# Designing a minibinder for a c-type cytochrome

The target is a c-type cytochrome from Hyphomicrobiales, and the binder is an 86-residue minibinder.

Target sequence: MLAISTTAHAAGNAKNGRQKALQCQTCHGLDGLSKLPEAPHIAGQPEPYLIKSMTDFKNGTRQNDMMTFVAKELSDQDIADLAAYYASIELSVTVPKR

Starting binder: SELEKLANMTEKEFEKYLKKFDKKLSKLFKKAMKNPSKKRFKRFFRYLQRLAKNPKNPKELRDIFLAFLKRYMKKAKKNGHYFLLF

Predicted complex (target, then binder):
Amino acid sequence: MLAISTTAHAAGNAKNGRQKALQCQTCHGLDGLSKLPEAPHIAGQPEPYLIKSMTDFKNGTRQNDMMTFVAKELSDQDIADLAAYYASIELSVTVPKR
Amino acid sequence: SELEKLANMTEKEFEKYLKKFDKKLSKLFKKAMKNPSKKRFKRFFRYLQRLAKNPKNPKELRDIFLAFLKRYMKKAKKNGHYFLLF
Repeated sequence: MLAISTTAHAAGNAKNGRQKALQCQTCHGLDGLSKLPEAPHIAGQPEPYLIKSMTDFKNGTRQNDMMTFVAKELSDQDIADLAAYYASIELSVTVPKR
Repeated sequence: SELEKLANMTEKEFEKYLKKFDKKLSKLFKKAMKNPSKKRFKRFFRYLQRLAKNPKNPKELRDIFLAFLKRYMKKAKKNGHYFLLF
């Protein structure tokens, strides 16, 4: 089991994350809406999931050639800030009528 | 930022920058810009990954990749969105 409740993650700053999102926007958009068919929308994803996903790409436990290449150079603080930023984006959905 | 500097270069300026960085990387960039394709993207990226195994400057390699990707996607859009990774 991950030490979820006992391992302190660096506190994320969404304002700093927005500046750092320049590294991400080519694929994921500054608004978190994907610009590539193979890059997911990440707008409004849960902050812990964004942290886990980027961390897993950084350490290689989750593999995608492009994301691992980019994530390798992200610090833990970078990951926290980016996650805070993208998680802060308000997402609205319209469910199709039956 | 250093990424913004690379991303804001003209295509010729970026090619010249790459040539100073690594001659083969510049040649692969030129080919990818002339006729964007999945194969030419992969050749550039695989070579860049090779350089990253013994990096002179790992953050610079990341910034080079992102600056390339921005230009590649713009060219690929003009040619009909055939950009598929992997």

The target's site comprises helical residues Q19, L22, Q23, T26 and C27, loop residues K35, L36 and E38, and a second helical patch of D65, M66, F69, V70 and E73. Every structure and binding outcome here is computed, not measured. Each trial makes replacements in the best design so far, the incumbent, and they carry forward only if the variant takes its place.

## Around target F69 and E73

Binder P58, in helix 5, rests against target E73. Could P58S boost binding? Yes, the predicted gain is large, and the variant becomes the incumbent. S58 hydrogen-bonds to target E73, suggesting that a hydroxyl suits this carboxylate better than a proline ring does. Binder F41 also gains contact with target M66, and binder R62 bonds to the backbone of target V70.

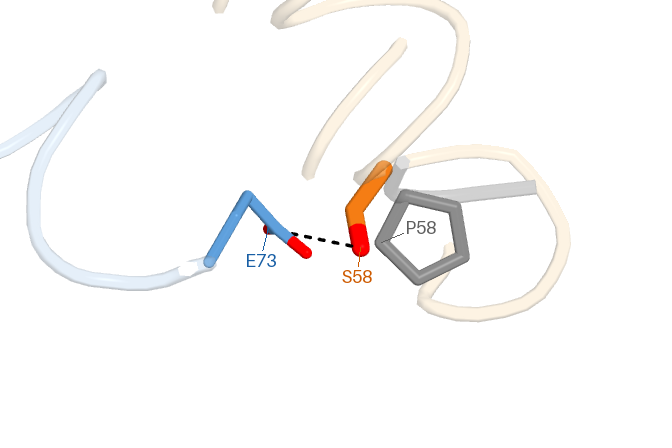
P58S beside target E73, with the old side chain gray, the new one orange and target residues blue. Each close-up shows one of several predicted models, with close polar atoms joined by dashes; the description keeps to bonds found in a majority of the models.

Binder L48, in helix 4, lies against target F69. Does L48F cost any binding? Yes, predicted binding falls sharply. The complex cannot be modelled reliably, so new contacts are unknown, but the ring may be too bulky for this space.

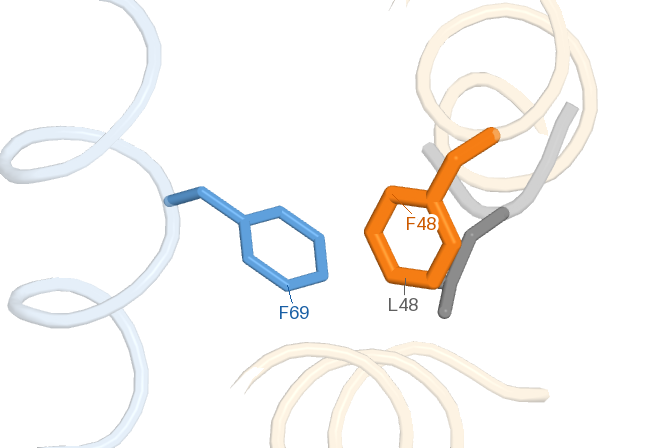
L48F beside target F69.

Binder S26, in helix 3, has no lasting target contact. Binder R62, in helix 5, touches target Q23, V70 and E73, hydrogen-bonding to Q23 and the V70 backbone. Where does S26G+R62V land relative to the incumbent? About on par in predicted binding, so neither is kept. G26 stays off the interface, V62 meets target F69, V70 and E73, and binder E4 loses target L22. Nonpolar packing may offset the lost hydrogen bonds.

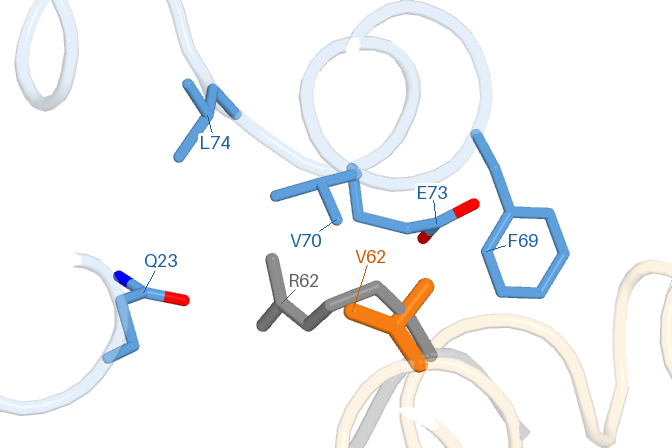
R62V with target Q23, F69, V70, E73 and L74.

Binder Q49, in helix 4, contacts target F69, while binder loop residue F83 leans on target P37. Is Q49D+F83I enhancing, neutral or detrimental? Strongly detrimental to predicted affinity. D49 still meets target F69, but I83 only grazes P37. Binder F45 loses target M66, and binder R62 loses its backbone bond. A negative charge near target D65 or poorer loop packing could be responsible.

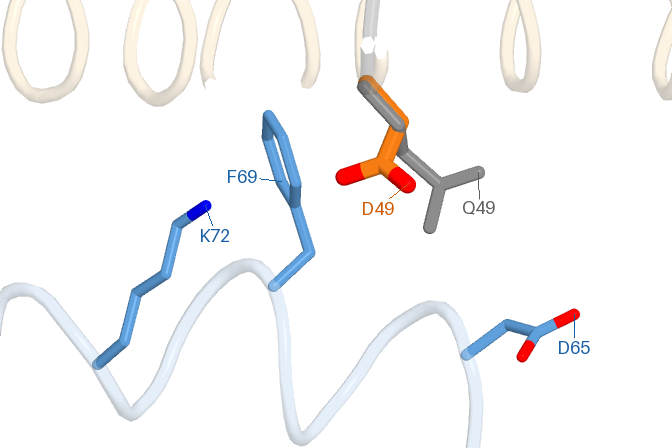
Q49D with target D65, F69 and K72.

## Helix 5 and the binder's terminal loop

In binder helix 5, L69 contacts target T26, K70 brushes it, and M73 spans target T26, K35 and L36. Does L69H+K70N+M73A weaken or strengthen binding? It greatly weakens predicted binding. No dependable bound arrangement emerges. Losing two hydrophobic side chains over target T26 is a plausible cause, though no single replacement can be blamed.

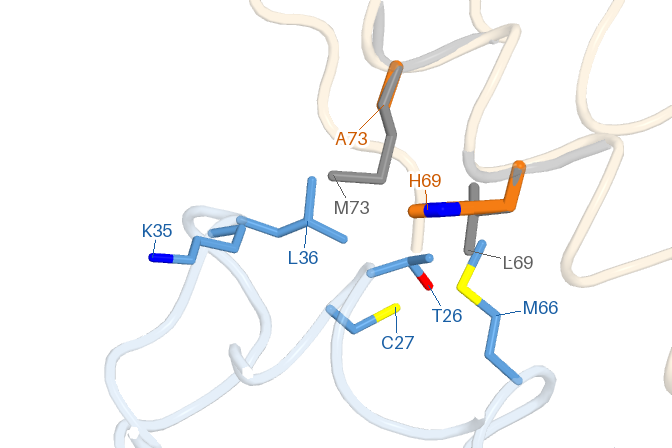
L69H and M73A with target T26, C27, K35, L36 and M66.

Binder R62 still hydrogen-bonds to target Q23 and the V70 backbone, and touches E73. Does R62V alone raise binding? It doesn't; predicted binding is about flat, and the incumbent stays. Valine again sits against target F69, V70 and E73, so arginine's charge and hydrogen bonds appear dispensable.

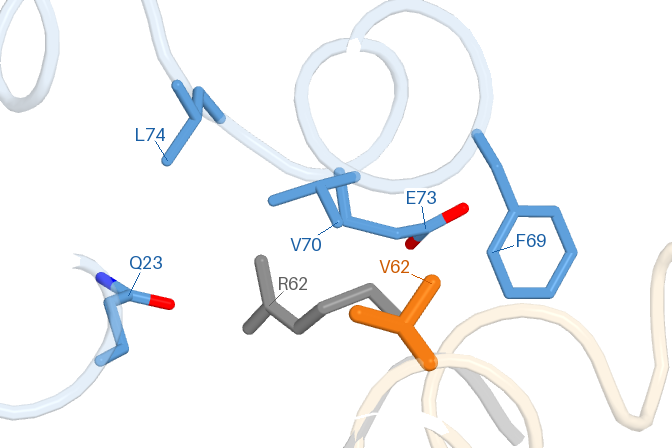
R62V alone, with target Q23, F69, V70, E73 and L74.

Binder S58 bonds to target E73, binder M73 covers target T26, K35 and L36, and binder loop residue Y82 hydrogen-bonds to the target K35 backbone. Could S58K+M73Y+Y82W boost binding? No, it is expected to reduce it severely. The binder's placement becomes uncertain. Removing two hydrogen-bonding hydroxyls may hurt, as may fitting in three larger side chains.

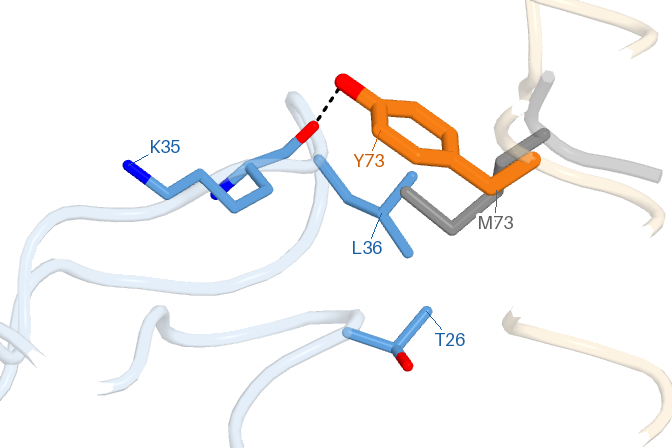
M73Y with target T26, K35 and L36.

Binder L61, in helix 5, skims target F69, and the binder's last residue, F86, rests on target L36. Does L61F+F86Y cost any binding? Yes, predicted binding drops. F61 remains peripheral, while Y86 lies against target P37 instead. Binder F41 loses target M66, and binder R62 and Y82 lose their bonds to the target backbone, suggesting a less favorable seating.

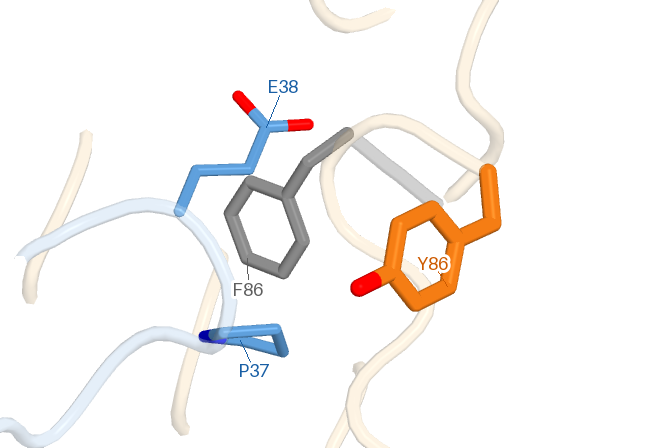
F86Y with target P37 and E38, the old binder laid onto the new pose.

Binder L66, in helix 5, lies against target Q23, while binder S58 and Y82 bond to target E73 and the K35 backbone, respectively. Where does S58A+L66R+Y82F land relative to the incumbent? Far below it in predicted binding. Without a trustworthy model of the complex, the two deleted hydroxyls and the charge replacing leucine all remain possible causes.

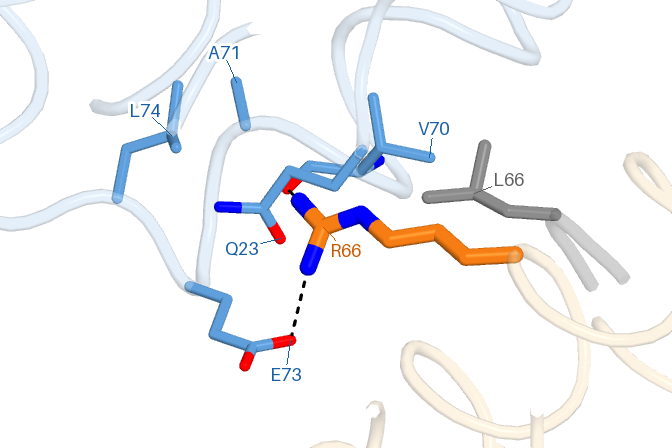
L66R with target Q23, V70, A71, E73 and L74.

Binder F65, in helix 5, presses on target M66 and F69, and binder Y82 holds the target K35 backbone. Is F65L+Y82R enhancing, neutral or detrimental? Detrimental to computed affinity. L65 keeps both partners, but R82 finds no stable one. Binder L69 shifts from target T26 to M66, binder M73 loses target K35, and binder R62 loses its backbone bond. New contacts from binder K59 to target E73 and binder L85 to target L36 apparently fail to compensate.

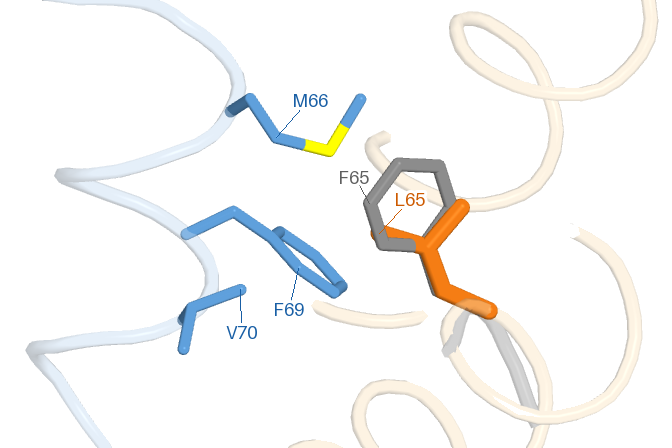
F65L with target M66, F69 and V70.

## Around target L22, T26 and L36

Binder A7, in helix 1, and binder S26 make no consistent target contact, whereas binder R62 reaches target Q23, V70 and E73. Does A7Y+S26G+R62V weaken or strengthen binding? It strengthens predicted binding, and all three enter the incumbent. Y7 lies against target L22 and hydrogen-bonds to its backbone and to target T26. G26 remains uninvolved, V62 packs as in the earlier trials, and binder K59 gains target E73. Since S26G+R62V was neutral, the credit points to tyrosine, which probably bridges a gap that alanine cannot.

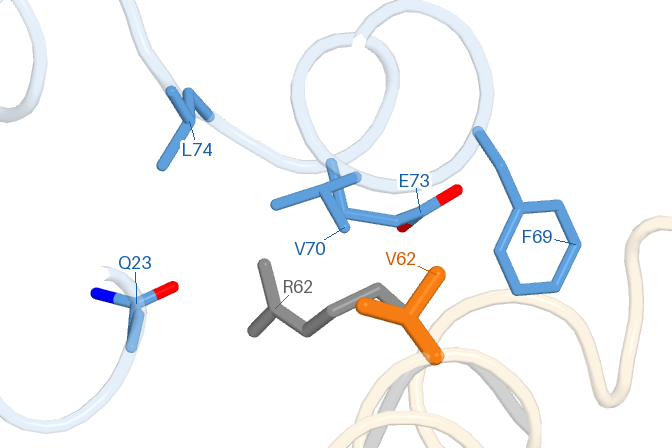
R62V among target Q23, F69, V70, E73 and L74.

Binder F41, in helix 4, contacts target M66, while binder L66 and L69 meet target Q23 and T26, respectively. Does F41L+L66Y+L69S raise binding? It doesn't; predicted binding is much lower. The binder has no reliable docked position. Shrinking two packing residues while enlarging another may spoil the fit.

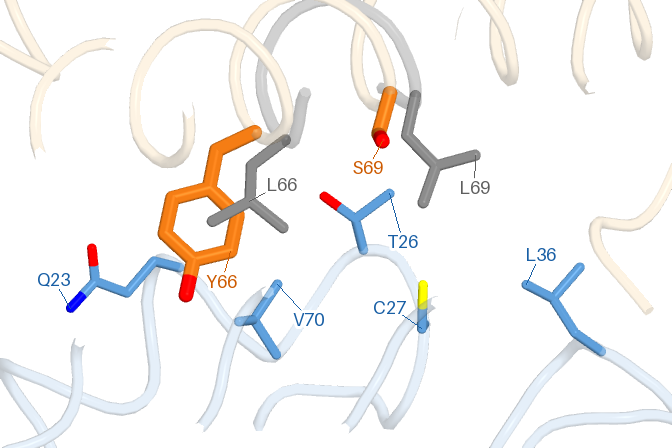
L66Y and L69S with target Q23, T26, C27, L36 and V70.

Binder M73 touches target T26, K35 and L36, and binder F83 sits on target P37. Could M73V+F83H boost binding? Yes, predicted binding improves, and both join the incumbent. V73 keeps target T26 and L36, while H83 has no persistent partner. Binder Y82 gains target L36, and binder F86 gains target E38 and M66. The terminal loop may settle more snugly, though neither replacement can be credited alone.

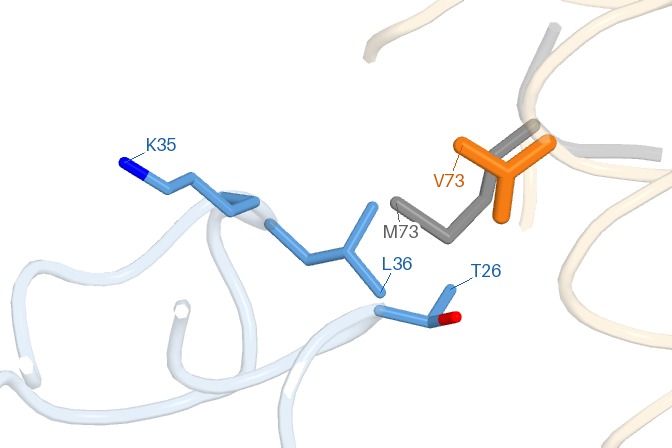
M73V with target T26, K35 and L36.

## Around target M66, F69 and Q23

Binder L48 contacts target F69, and binder F86 now spans target L36, E38 and M66. Does L48I+F86Q cost any binding? No, predicted binding roughly holds, and the incumbent stays. I48 keeps target F69, but Q86 disengages and binder Y82 loses target K35 and L36. Other contacts may compensate: binder R46 forms a salt bridge with target D65, binder K77 bonds to the target K35 backbone, and binder H83 meets target P37.

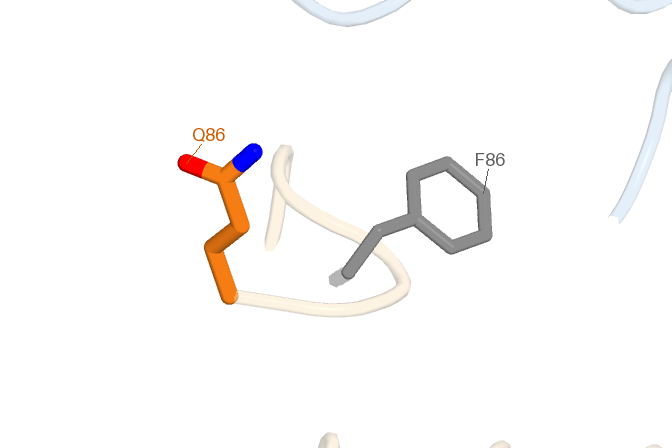
F86Q, the old binder laid onto the new pose, with no target residue close enough to draw.

Binder F41 and L48 cover target M66 and F69, respectively. Where does F41Q+L48E land relative to the incumbent? Far below it in predicted binding. No convincing complex results. Polar side chains, one of them charged, probably suit this hydrophobic patch poorly because burial strips away their water.

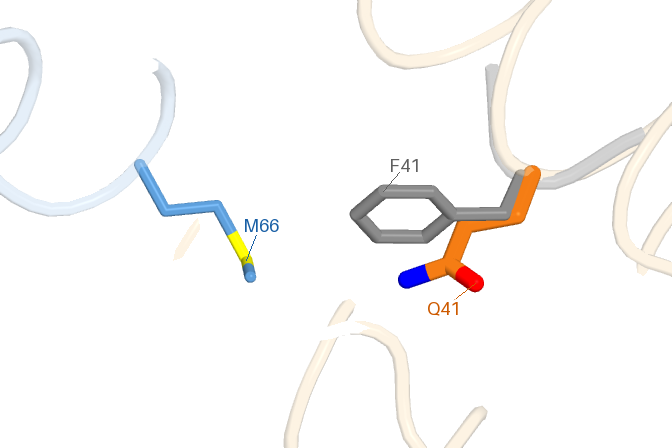
F41Q with target M66, the variant laid onto the earlier design's pose.

Binder L61 lightly brushes target F69, and binder L66 rests on target Q23. Is L61F+L66Q enhancing, neutral or detrimental? Strongly detrimental to predicted affinity. F61 still makes little contact, while Q66 hydrogen-bonds to the target Q23 backbone. That bond may not repay the loss of leucine's packing, although the added ring could also hurt.

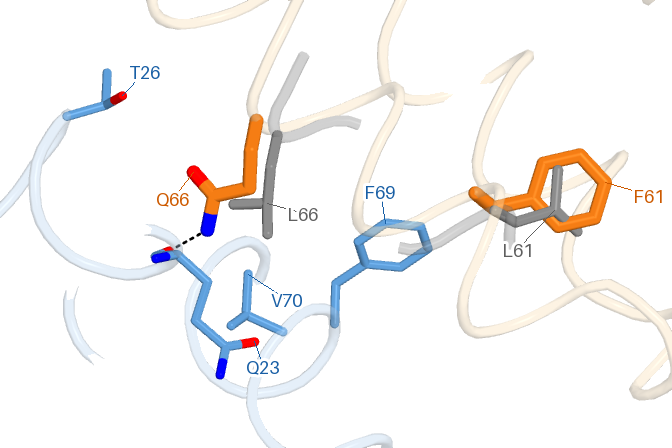
L66Q and L61F with target Q23, T26, F69 and V70.

## The whole interface

The best design carries A7Y+S26G+P58S+R62V+M73V+F83H. It is predicted to bind far better than the start, with a confidently modelled interface.

Final binder: SELEKLYNMTEKEFEKYLKKFDKKLGKLFKKAMKNPSKKRFKRFFRYLQRLAKNPKNSKELVDIFLAFLKRYVKKAKKNGHYHLLF

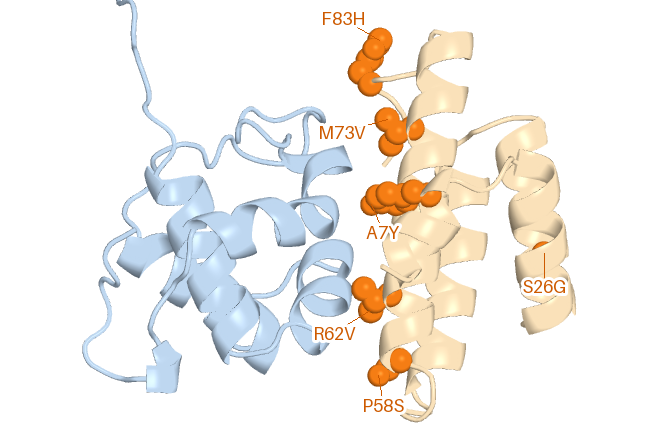
The final complex, with the target pale blue, the binder pale orange and side chains that differ from the start as orange spheres.

The predictions favor hydrophobic cover over target M66 and F69, supplied by binder F41, F45, L48 and F65. They also favor aliphatic side chains at binder 66, 69 and 73, along target Q23, T26 and L36. Binder 62 accepts arginine or valine.

Around this core, the predictions favor hydroxyls: serine at binder 58 for target E73, and tyrosine at binder 7 for target L22. Binder Y82 seems useful at the target K35 backbone, although it is never replaced alone and one neutral variant loses that bond.

The clearest thing to avoid is phenylalanine at binder 48. Combined replacements also argue, less directly, against polar or charged residues at binder 41, 48, 66 and 69, aspartate at binder 49, and phenylalanine at binder 61.